# Side-chain replacements in a nanobody against a DUF739 family protein

The target was a DUF739 family protein from Erysipelotrichales.

Target sequence: MGVRANTKISMEYTFDYSKLRGRIREICNTEEAWAVKMGFSDYTKSMRLNNKSNFKSNEIMRCCEILKINKEDIGLYFFTIKN

Starting nanobody (VHH), numbered sequentially along the chain: EVKLVESGGGLVQPGGSLRLSCAASGFTFSPDYMGWYRQTPGKQRDLVADIFLEDITSYGDSVKGRFTISRDNTKNTVYLQMNSLKPEDTAVYYCAAMRLSGSLFLYWGQGTQVTVSS

Co-folded model of the target and the binder:
Amino acid sequence: MGVRANTKISMEYTFDYSKLRGRIREICNTEEAWAVKMGFSDYTKSMRLNNKSNFKSNEIMRCCEILKINKEDIGLYFFTIKN
Amino acid sequence: EVKLVESGGGLVQPGGSLRLSCAASGFTFSPDYMGWYRQTPGKQRDLVADIFLEDITSYGDSVKGRFTISRDNTKNTVYLQMNSLKPEDTAVYYCAAMRLSGSLFLYWGQGTQVTVSS
């Protein structure tokens, strides 16, 4: 009667960054201006925001500082699953 | 071989409490992120609560003040204390975990059913 856990690794996930993109425009006006503040190349910006690479832990924290995002809202901005 | 195993689900009356556990094994290094999501039929998995790094917690608006996430880093185990349960909390609850450096893997457990009904 034990639960047979299928811990199937889901390799096909994307995070919904629409709220993050909206906050970027609100605070920094453009994604390009935000990327400069982050120290991102255009390539890195594209890779992060289009789910081609993960934000690193320090990048999430820097992003919260730049965009005035409270730590308690990190899940909302970075870890919401996209349909 | 990463495994996430949820436990603690069940049937409970409105106003009741449950505690969910998720044990993670198979990680070479502890995951940076662990969280709980829930899903009802026909809907996407919604974020319930998560813990980022060791101590940064987030909650979905509908559970703030009622649910508390905590983590035992010595066991790679995350807990969800669910108080003041309501019928709308009825769902399958999934544990998720990931390591952010260089990886695009979000690992999922099998899910545990929580049913809140009179």
């Amino acid at each position: 009667m034990g639960v047979r856990a299928n811990t199937k690794i889901s390799m096909e996930y994307t995070f919904d960054y629409s709220k993050l993109r909206g906050r970027i425009r609100e605070i920094c006006n453009t994604e390009e201006a935000w990327a400069v503040k982050m120290g991102f190349s255009d390539y890195t910006k594209s890779m992060r925001l289009n789910n081609k690479s993960n934000f690193k832990s320090n990048e999430i924290m820097r992003c919260c500082e730049i965009l005035k995002i409270n730590k308690e809202d990190i899940g909302l901005y970075f870890f919401t699953i996209k349909n | 071989e990463v495994k996430l195993v949820e436990s603690g689900g069940g049937l409970v009356q409105p106003g009741g409490s449950l505690r969910l556990s998720c044990a993670a094994s198979g990680f070479t290094f502890s995951p940076d992120y662990m969280g709980w999501y829930r899903q009802t039929p026909g809907k996407q998995r919604d974020l319930v609560a998560d813990i980022f790094l060791e101590d940064i917690t987030s909650y979905g608006d509908s559970v703030k003040g009622r649910f508390t996430i905590s983590r035992d880093n010595t066991k790679n185990t995350v807990y969800l204390q669910m108080n003041s349960l309501k019928p709308e909390d009825t769902a399958v609850y999934y544990c998720a975990a990931m390591r952010l450096s260089g990886s695009l893997f979000l690992y999922w457990g099998q899910g545990t059913q929580v049913t809140v009904s009179s």

All structures and outcomes described here were computed predictions, not experimental measurements.

## Step 1: L104R

Given L104R in CDR3, the binder was predicted to bind the target about as well as before. The leucine had rested against target loop residues K52, S53 and N54, with a backbone hydrogen bond to Y13. Arginine hydrogen-bonded to target Y13, N51 and N54, and the backbone of binder L100 gained a bond to target N54. These polar contacts may only have repaid the cost of displacing water. The starting design remained the parent sequence.

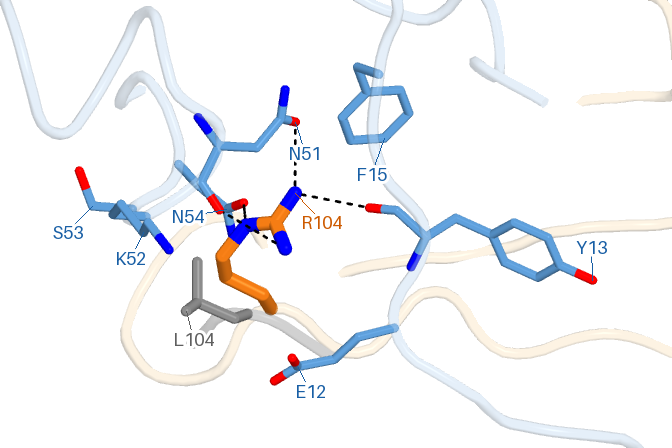
L104R near target Y13, N51 and N54, with the old side chain in gray, the new one in orange and target residues in blue. Here and below, any dashes link polar atoms that lie close in one sampled model; only those that persist from model to model count as bonds in the text.

## Step 2: F105L

Introducing F105L into CDR3 left the predicted affinity about level. Phenylalanine had lain against target M11, whereas leucine met the neighboring S10. The aromatic ring appeared dispensable, but removing it offered no advantage, and the replacement was not kept.

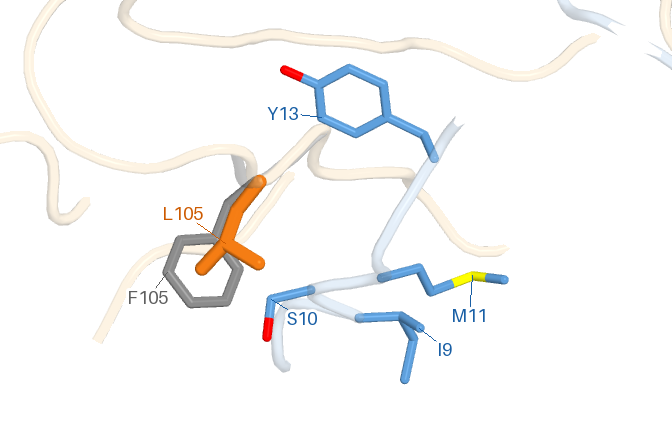
F105L beside target S10 and M11.

## Step 3: L104I

Computed affinity after L104I was essentially unchanged. Isoleucine still touched target S53 and N54, exchanged K52 for E12, and lacked the backbone hydrogen bond to Y13. This CDR3 site seemed to tolerate a differently branched side chain. The parent sequence stayed as it was.

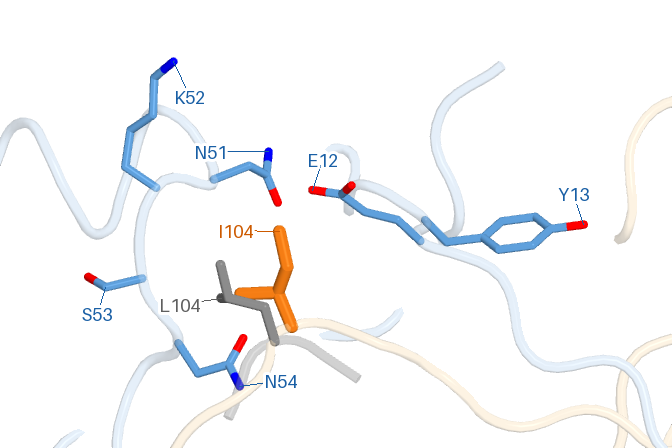
L104I with target E12, K52, S53 and N54.

## Step 4: D32M

With D32M in CDR1, the binder was expected to bind less well. Aspartate had only grazed target S57, and the methionine variant could not be placed reliably on the target, so the contacts did not explain the decline. D32 was retained.

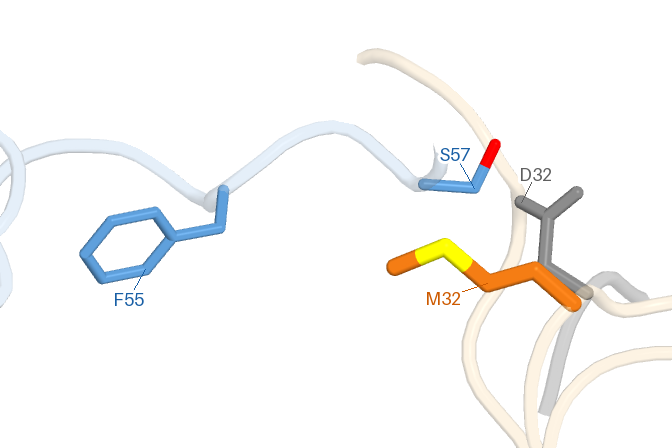
D32M near target F55 and S57.

## Step 5: S58G

Introducing S58G into CDR2 raised the predicted affinity. Serine had hydrogen-bonded to the backbone of target helix residues E72 and G75, while glycine scarcely reached E72. Elsewhere, binder L53 met target M61, and the backbones of binder L100 and W108 gained hydrogen bonds to target N54 and I9, respectively. Removing the small polar side chain may have let the binder settle more favorably. This variant became the parent sequence.

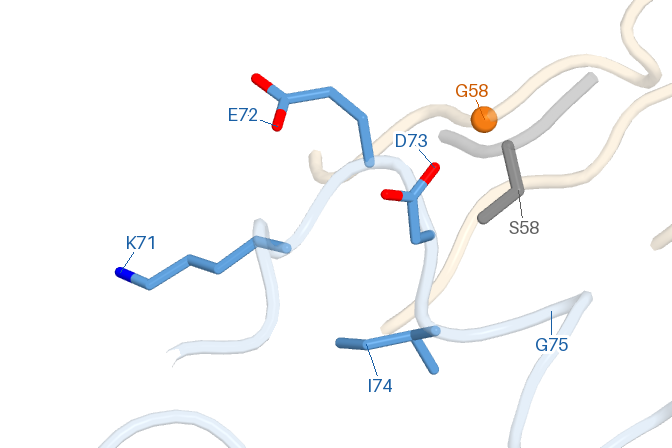
S58G beside target E72 and G75.

## Step 6: F105L with G58 in place

Modelled affinity after F105L was about the same as that of the new parent sequence. Phenylalanine had spanned target S10, M11 and E12, of which leucine kept only S10. Binder L104 gained a backbone hydrogen bond to target Y13, while binder L53, Y107 and W108 lost contacts with target M61, S10 and I9, respectively. These exchanges apparently had little net effect, and F105 stayed.

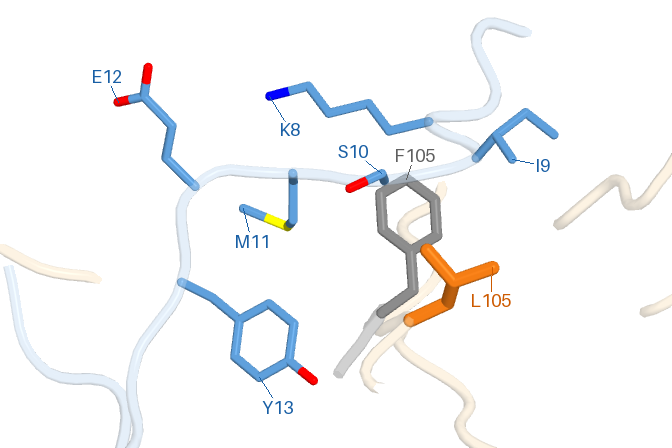
F105L alongside target S10, M11 and E12.

## Step 7: L53F

Given L53F in CDR2, the binder was predicted to bind far worse. Leucine had fitted against target helix residues S57 and M61, but no dependable binding arrangement emerged for phenylalanine. A rigid ring may have been too bulky there, although no new contacts were available to confirm this. The replacement was dropped.

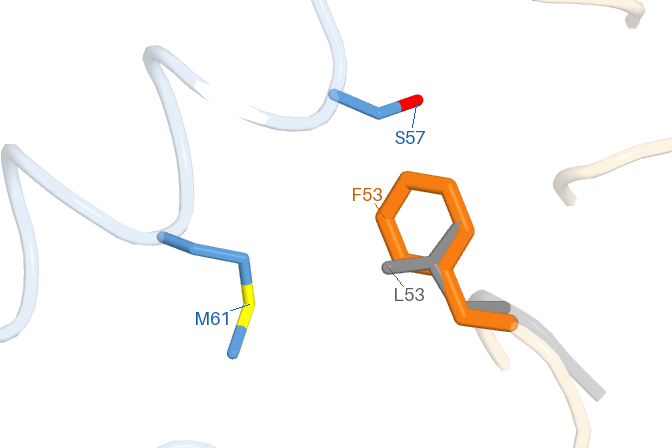
L53F laid onto the earlier design's pose, near target S57 and M61.

## Step 8: L53Y

Introducing L53Y sharply lowered the predicted affinity. As with phenylalanine, the variant's placement was uncertain, leaving nothing to compare with leucine's contacts at target S57 and M61. The similar results with and without a hydroxyl suggested that ring size or shape was the difficulty. The parent sequence kept L53.

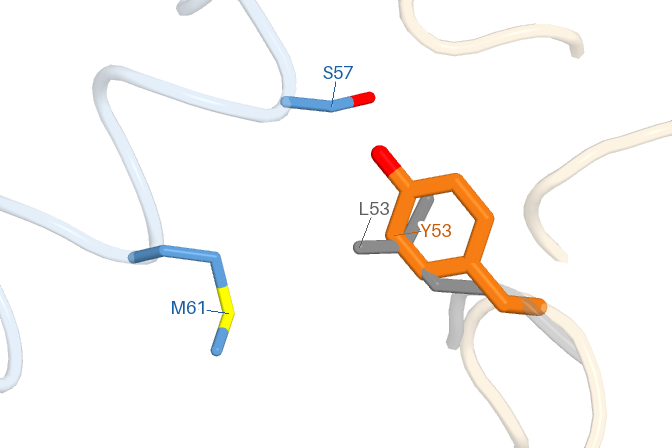
L53Y superimposed on the earlier design's pose, with target S57 and M61.

## Step 9: F52W

Computed affinity after F52W in CDR2 was reduced. Phenylalanine had occupied a largely hydrophobic patch formed by target S57, I60, M61, I74 and F79. Tryptophan kept these partners except M61, while binder L53, L100 and L104 lost contacts with target M61, N54 and K52, respectively. The larger ring plausibly disturbed the surrounding fit, and it was not carried forward.

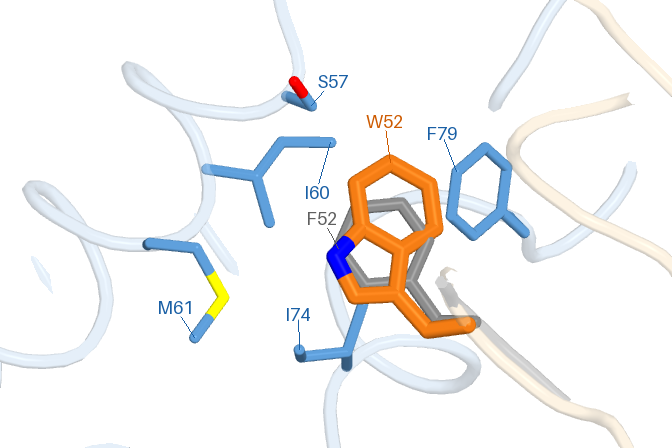
F52W among target S57, I60, M61, I74 and F79.

## Step 10: G58H

With G58H in CDR2, the binder was expected to bind more weakly. Histidine reached target G75 and L76, beyond glycine's faint touch on E72, and binder I56 and L106 picked up target I74 and I81. However, binder Y37 lost its hydrogen bond to the target F79 backbone, and binder L47 and L53 parted from target G75 and M61. Those losses may have outweighed the added packing. G58 remained.

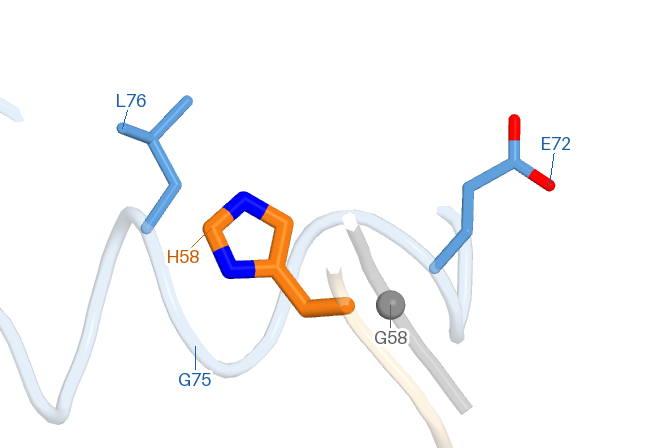
G58H next to target E72, G75 and L76.

## Step 11: G58N and F105Y

Introducing G58N and F105Y together greatly lowered the modelled affinity. Asparagine only brushed target E72, G75 and L76, and tyrosine kept target E12 but gave up S10 and M11. Binder Y37, L47 and L53 lost the same contacts as with histidine at position 58. That resemblance hinted at a shared cause, but neither replacement could be blamed alone, and neither was kept.

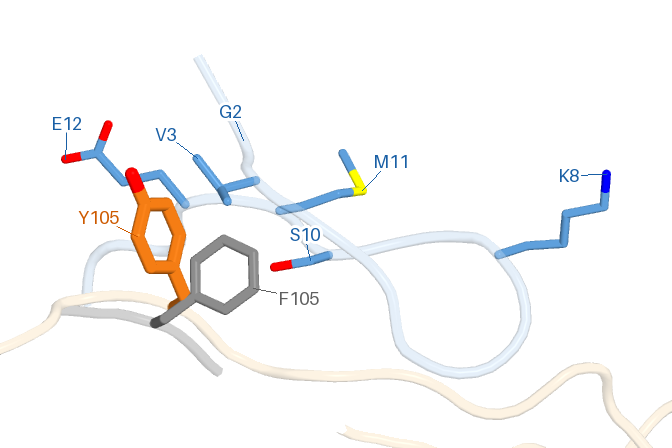
F105Y near target S10, M11 and E12.

## Step 12: G58Y and L106I

Predicted affinity after G58Y and L106I was greatly improved. In CDR2, tyrosine lay against target G75 and L76, giving the helix a broad surface that glycine lacked. In CDR3, isoleucine kept target F15 but lost leucine's contact with Y13 and backbone hydrogen bond with M11.

Binder R45 gained a hydrogen bond to target Y13, and binder L47 and M98 both reached target F79, although binder L53, L100 and Y107 lost contacts. Fuller burial of the helix surface and target F79 may have driven the gain, which belonged to the pair of replacements. Both entered the parent sequence.

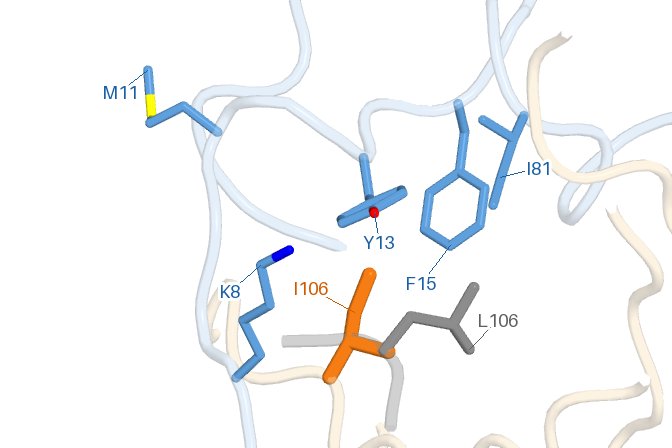
L106I with target M11, Y13 and F15.

## Step 13: S103R

Given S103R in CDR3, the binder was predicted to bind much as before. Serine had engaged target N54 through its main chain. Arginine still did so, though without the backbone-to-backbone hydrogen bond, and binder L53 regained target M61. The long, charged side chain found no partner of its own and was not adopted.

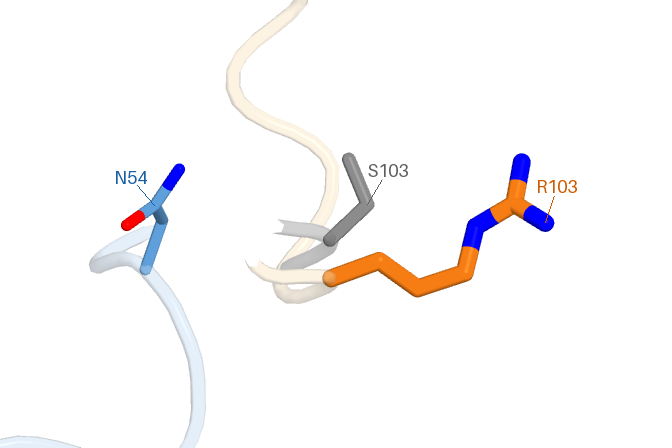
S103R beside target N54.

## Step 14: S103P

Introducing S103P raised the computed affinity. Like arginine, proline kept a main-chain hydrogen bond to target N54 and lost the backbone-to-backbone one. Binder L100 shifted from target K56 and S57 toward N54, while binder L104 left target K52 and gained F15 and N54. Proline restricts backbone motion and may have held CDR3 in a shape suited to the target loop. P103 joined the parent sequence.

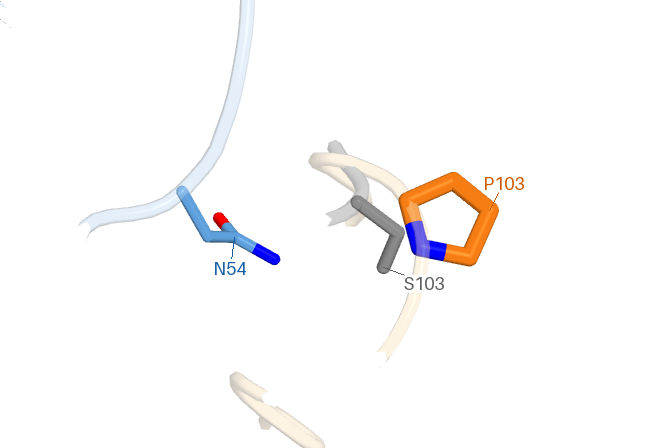
S103P beside target N54.

## Step 15: Y58F and I106M

Modelled affinity after Y58F and I106M was greatly reduced. Phenylalanine touched target E72, D73, G75 and L76 just as tyrosine had, and methionine still met target F15. Binder M98 lost target F79, while binder L100 and L104 regained target K56 and K52. Such modest changes did not readily explain so large a decline, and the missing hydroxyl could not be separated from the more flexible methionine. Both replacements were discarded.

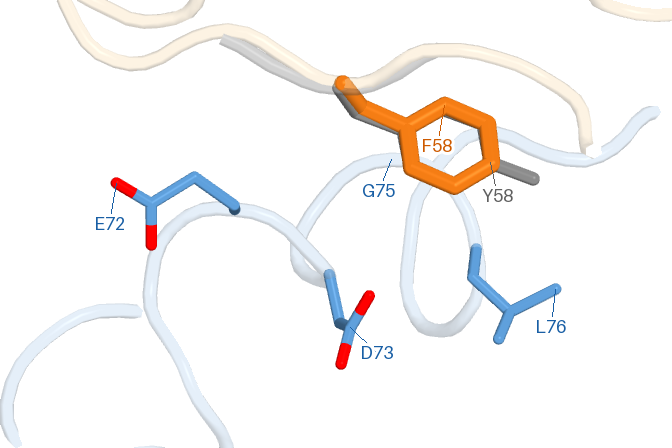
Y58F against target E72, D73, G75 and L76.

## Step 16: F52L

With F52L in CDR2, the binder was expected to bind less well. Leucine retained target I60 and I74 but no longer reached S57, M61 or F79. Binder R99 and L100 gained contacts with target N54 and S57, while binder L104 lost target F15. Since tryptophan had also fared worse, phenylalanine seemed the closest match in size for this patch, and it was retained.

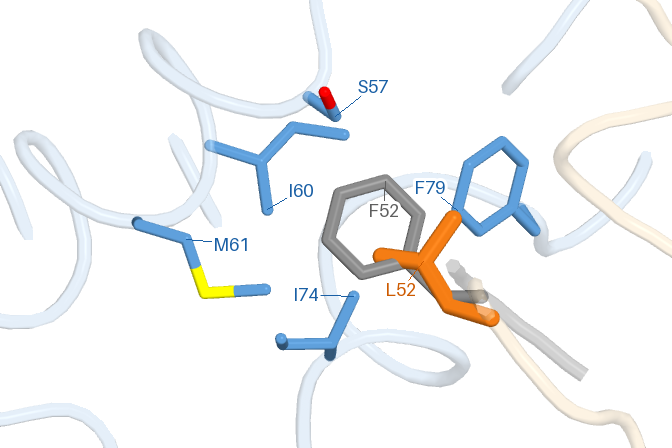
F52L among target S57, I60, M61, I74 and F79.

## Step 17: L104N

Introducing L104N into CDR3 lowered the predicted affinity. Asparagine hydrogen-bonded to target N51 and N54 but gave up leucine's hydrophobic contact with F15, and binder G102 and P103 lost their backbone bonds to target N54. Arginine and isoleucine had been tolerated in an earlier parent sequence, so the site may have needed a stretch of nonpolar carbon that asparagine lacked. L104 stayed.

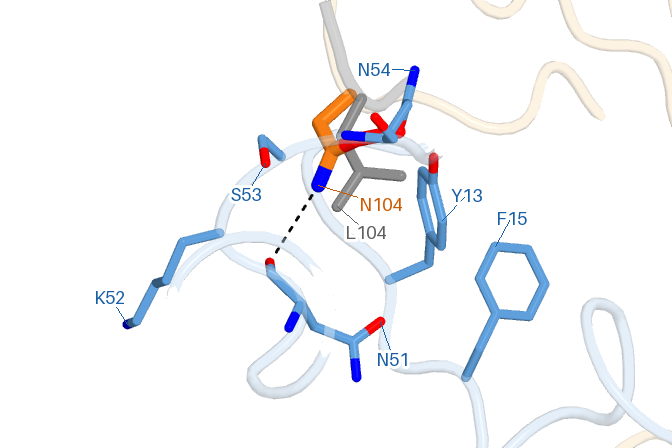
L104N near target F15, N51, S53 and N54.

## Step 18: Y58S

Computed affinity after Y58S was greatly reduced. Serine restored hydrogen bonds to the backbone of target E72 and G75, but the ring's packing across E72, D73, G75 and L76 disappeared, as did the contact between binder L47 and target F79. This single replacement isolated tyrosine's advantage over serine and suggested that covering the helix mattered more than bonding to its backbone. Y58 was kept.

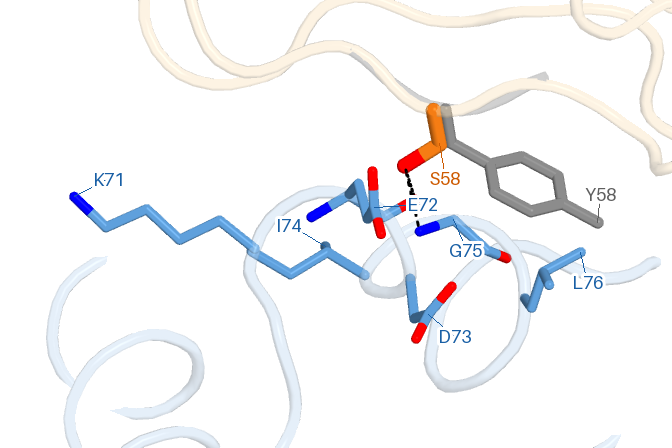
Y58S alongside target E72, D73, G75 and L76.

## The design with S58Y, S103P and L106I

The best design in the series was the parent sequence established in step 14. It carried S58Y, S103P and L106I and was predicted to bind far better than the starting nanobody, with a confidently modelled interface.

Final sequence: EVKLVESGGGLVQPGGSLRLSCAASGFTFSPDYMGWYRQTPGKQRDLVADIFLEDITYYGDSVKGRFTISRDNTKNTVYLQMNSLKPEDTAVYYCAAMRLSGPLFIYWGQGTQVTVSS

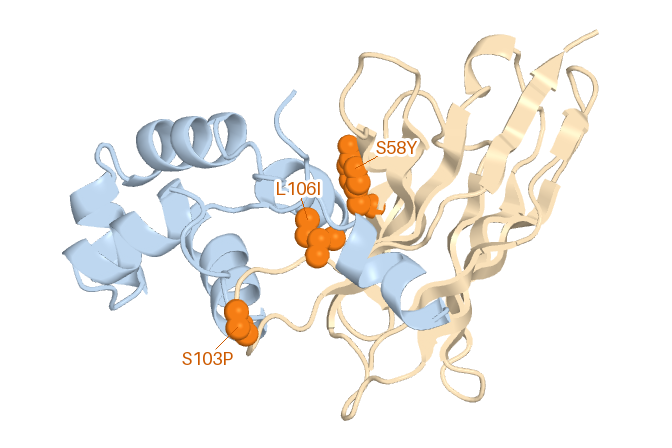
The whole final complex, with the target in pale blue, the binder in pale orange and the side chains that differ from the start as orange spheres.

## What the predictions favored

The predictions favored closely fitted aromatic and aliphatic side chains in CDR2 against the target's helices. Binder position 52 did best with phenylalanine, which bridged target I60, M61, I74 and F79. Position 53 preferred leucine to an aromatic ring, and position 58 did best with tyrosine across target E72, D73, G75 and L76.

In CDR3, the favored arrangement combined proline at 103, main-chain hydrogen bonds to target N54, and nonpolar binder residues M98, L104 and I106 around target F15, although isoleucine's own contribution was never isolated. Binder Y33 and framework residues Y37, Q44, R45, L47 and W108 completed the interface around target Y13, F79 and I81, but were not varied.

The predictions argued against tryptophan or leucine at binder position 52, phenylalanine or tyrosine at 53, serine or histidine at 58, methionine at 32 and asparagine at 104. They also disfavored N58 paired with Y105, and F58 paired with M106. At positions 58 and 104 in particular, they favored keeping a well-fitted packing surface over trading it for the hydrogen bonds of a small polar side chain.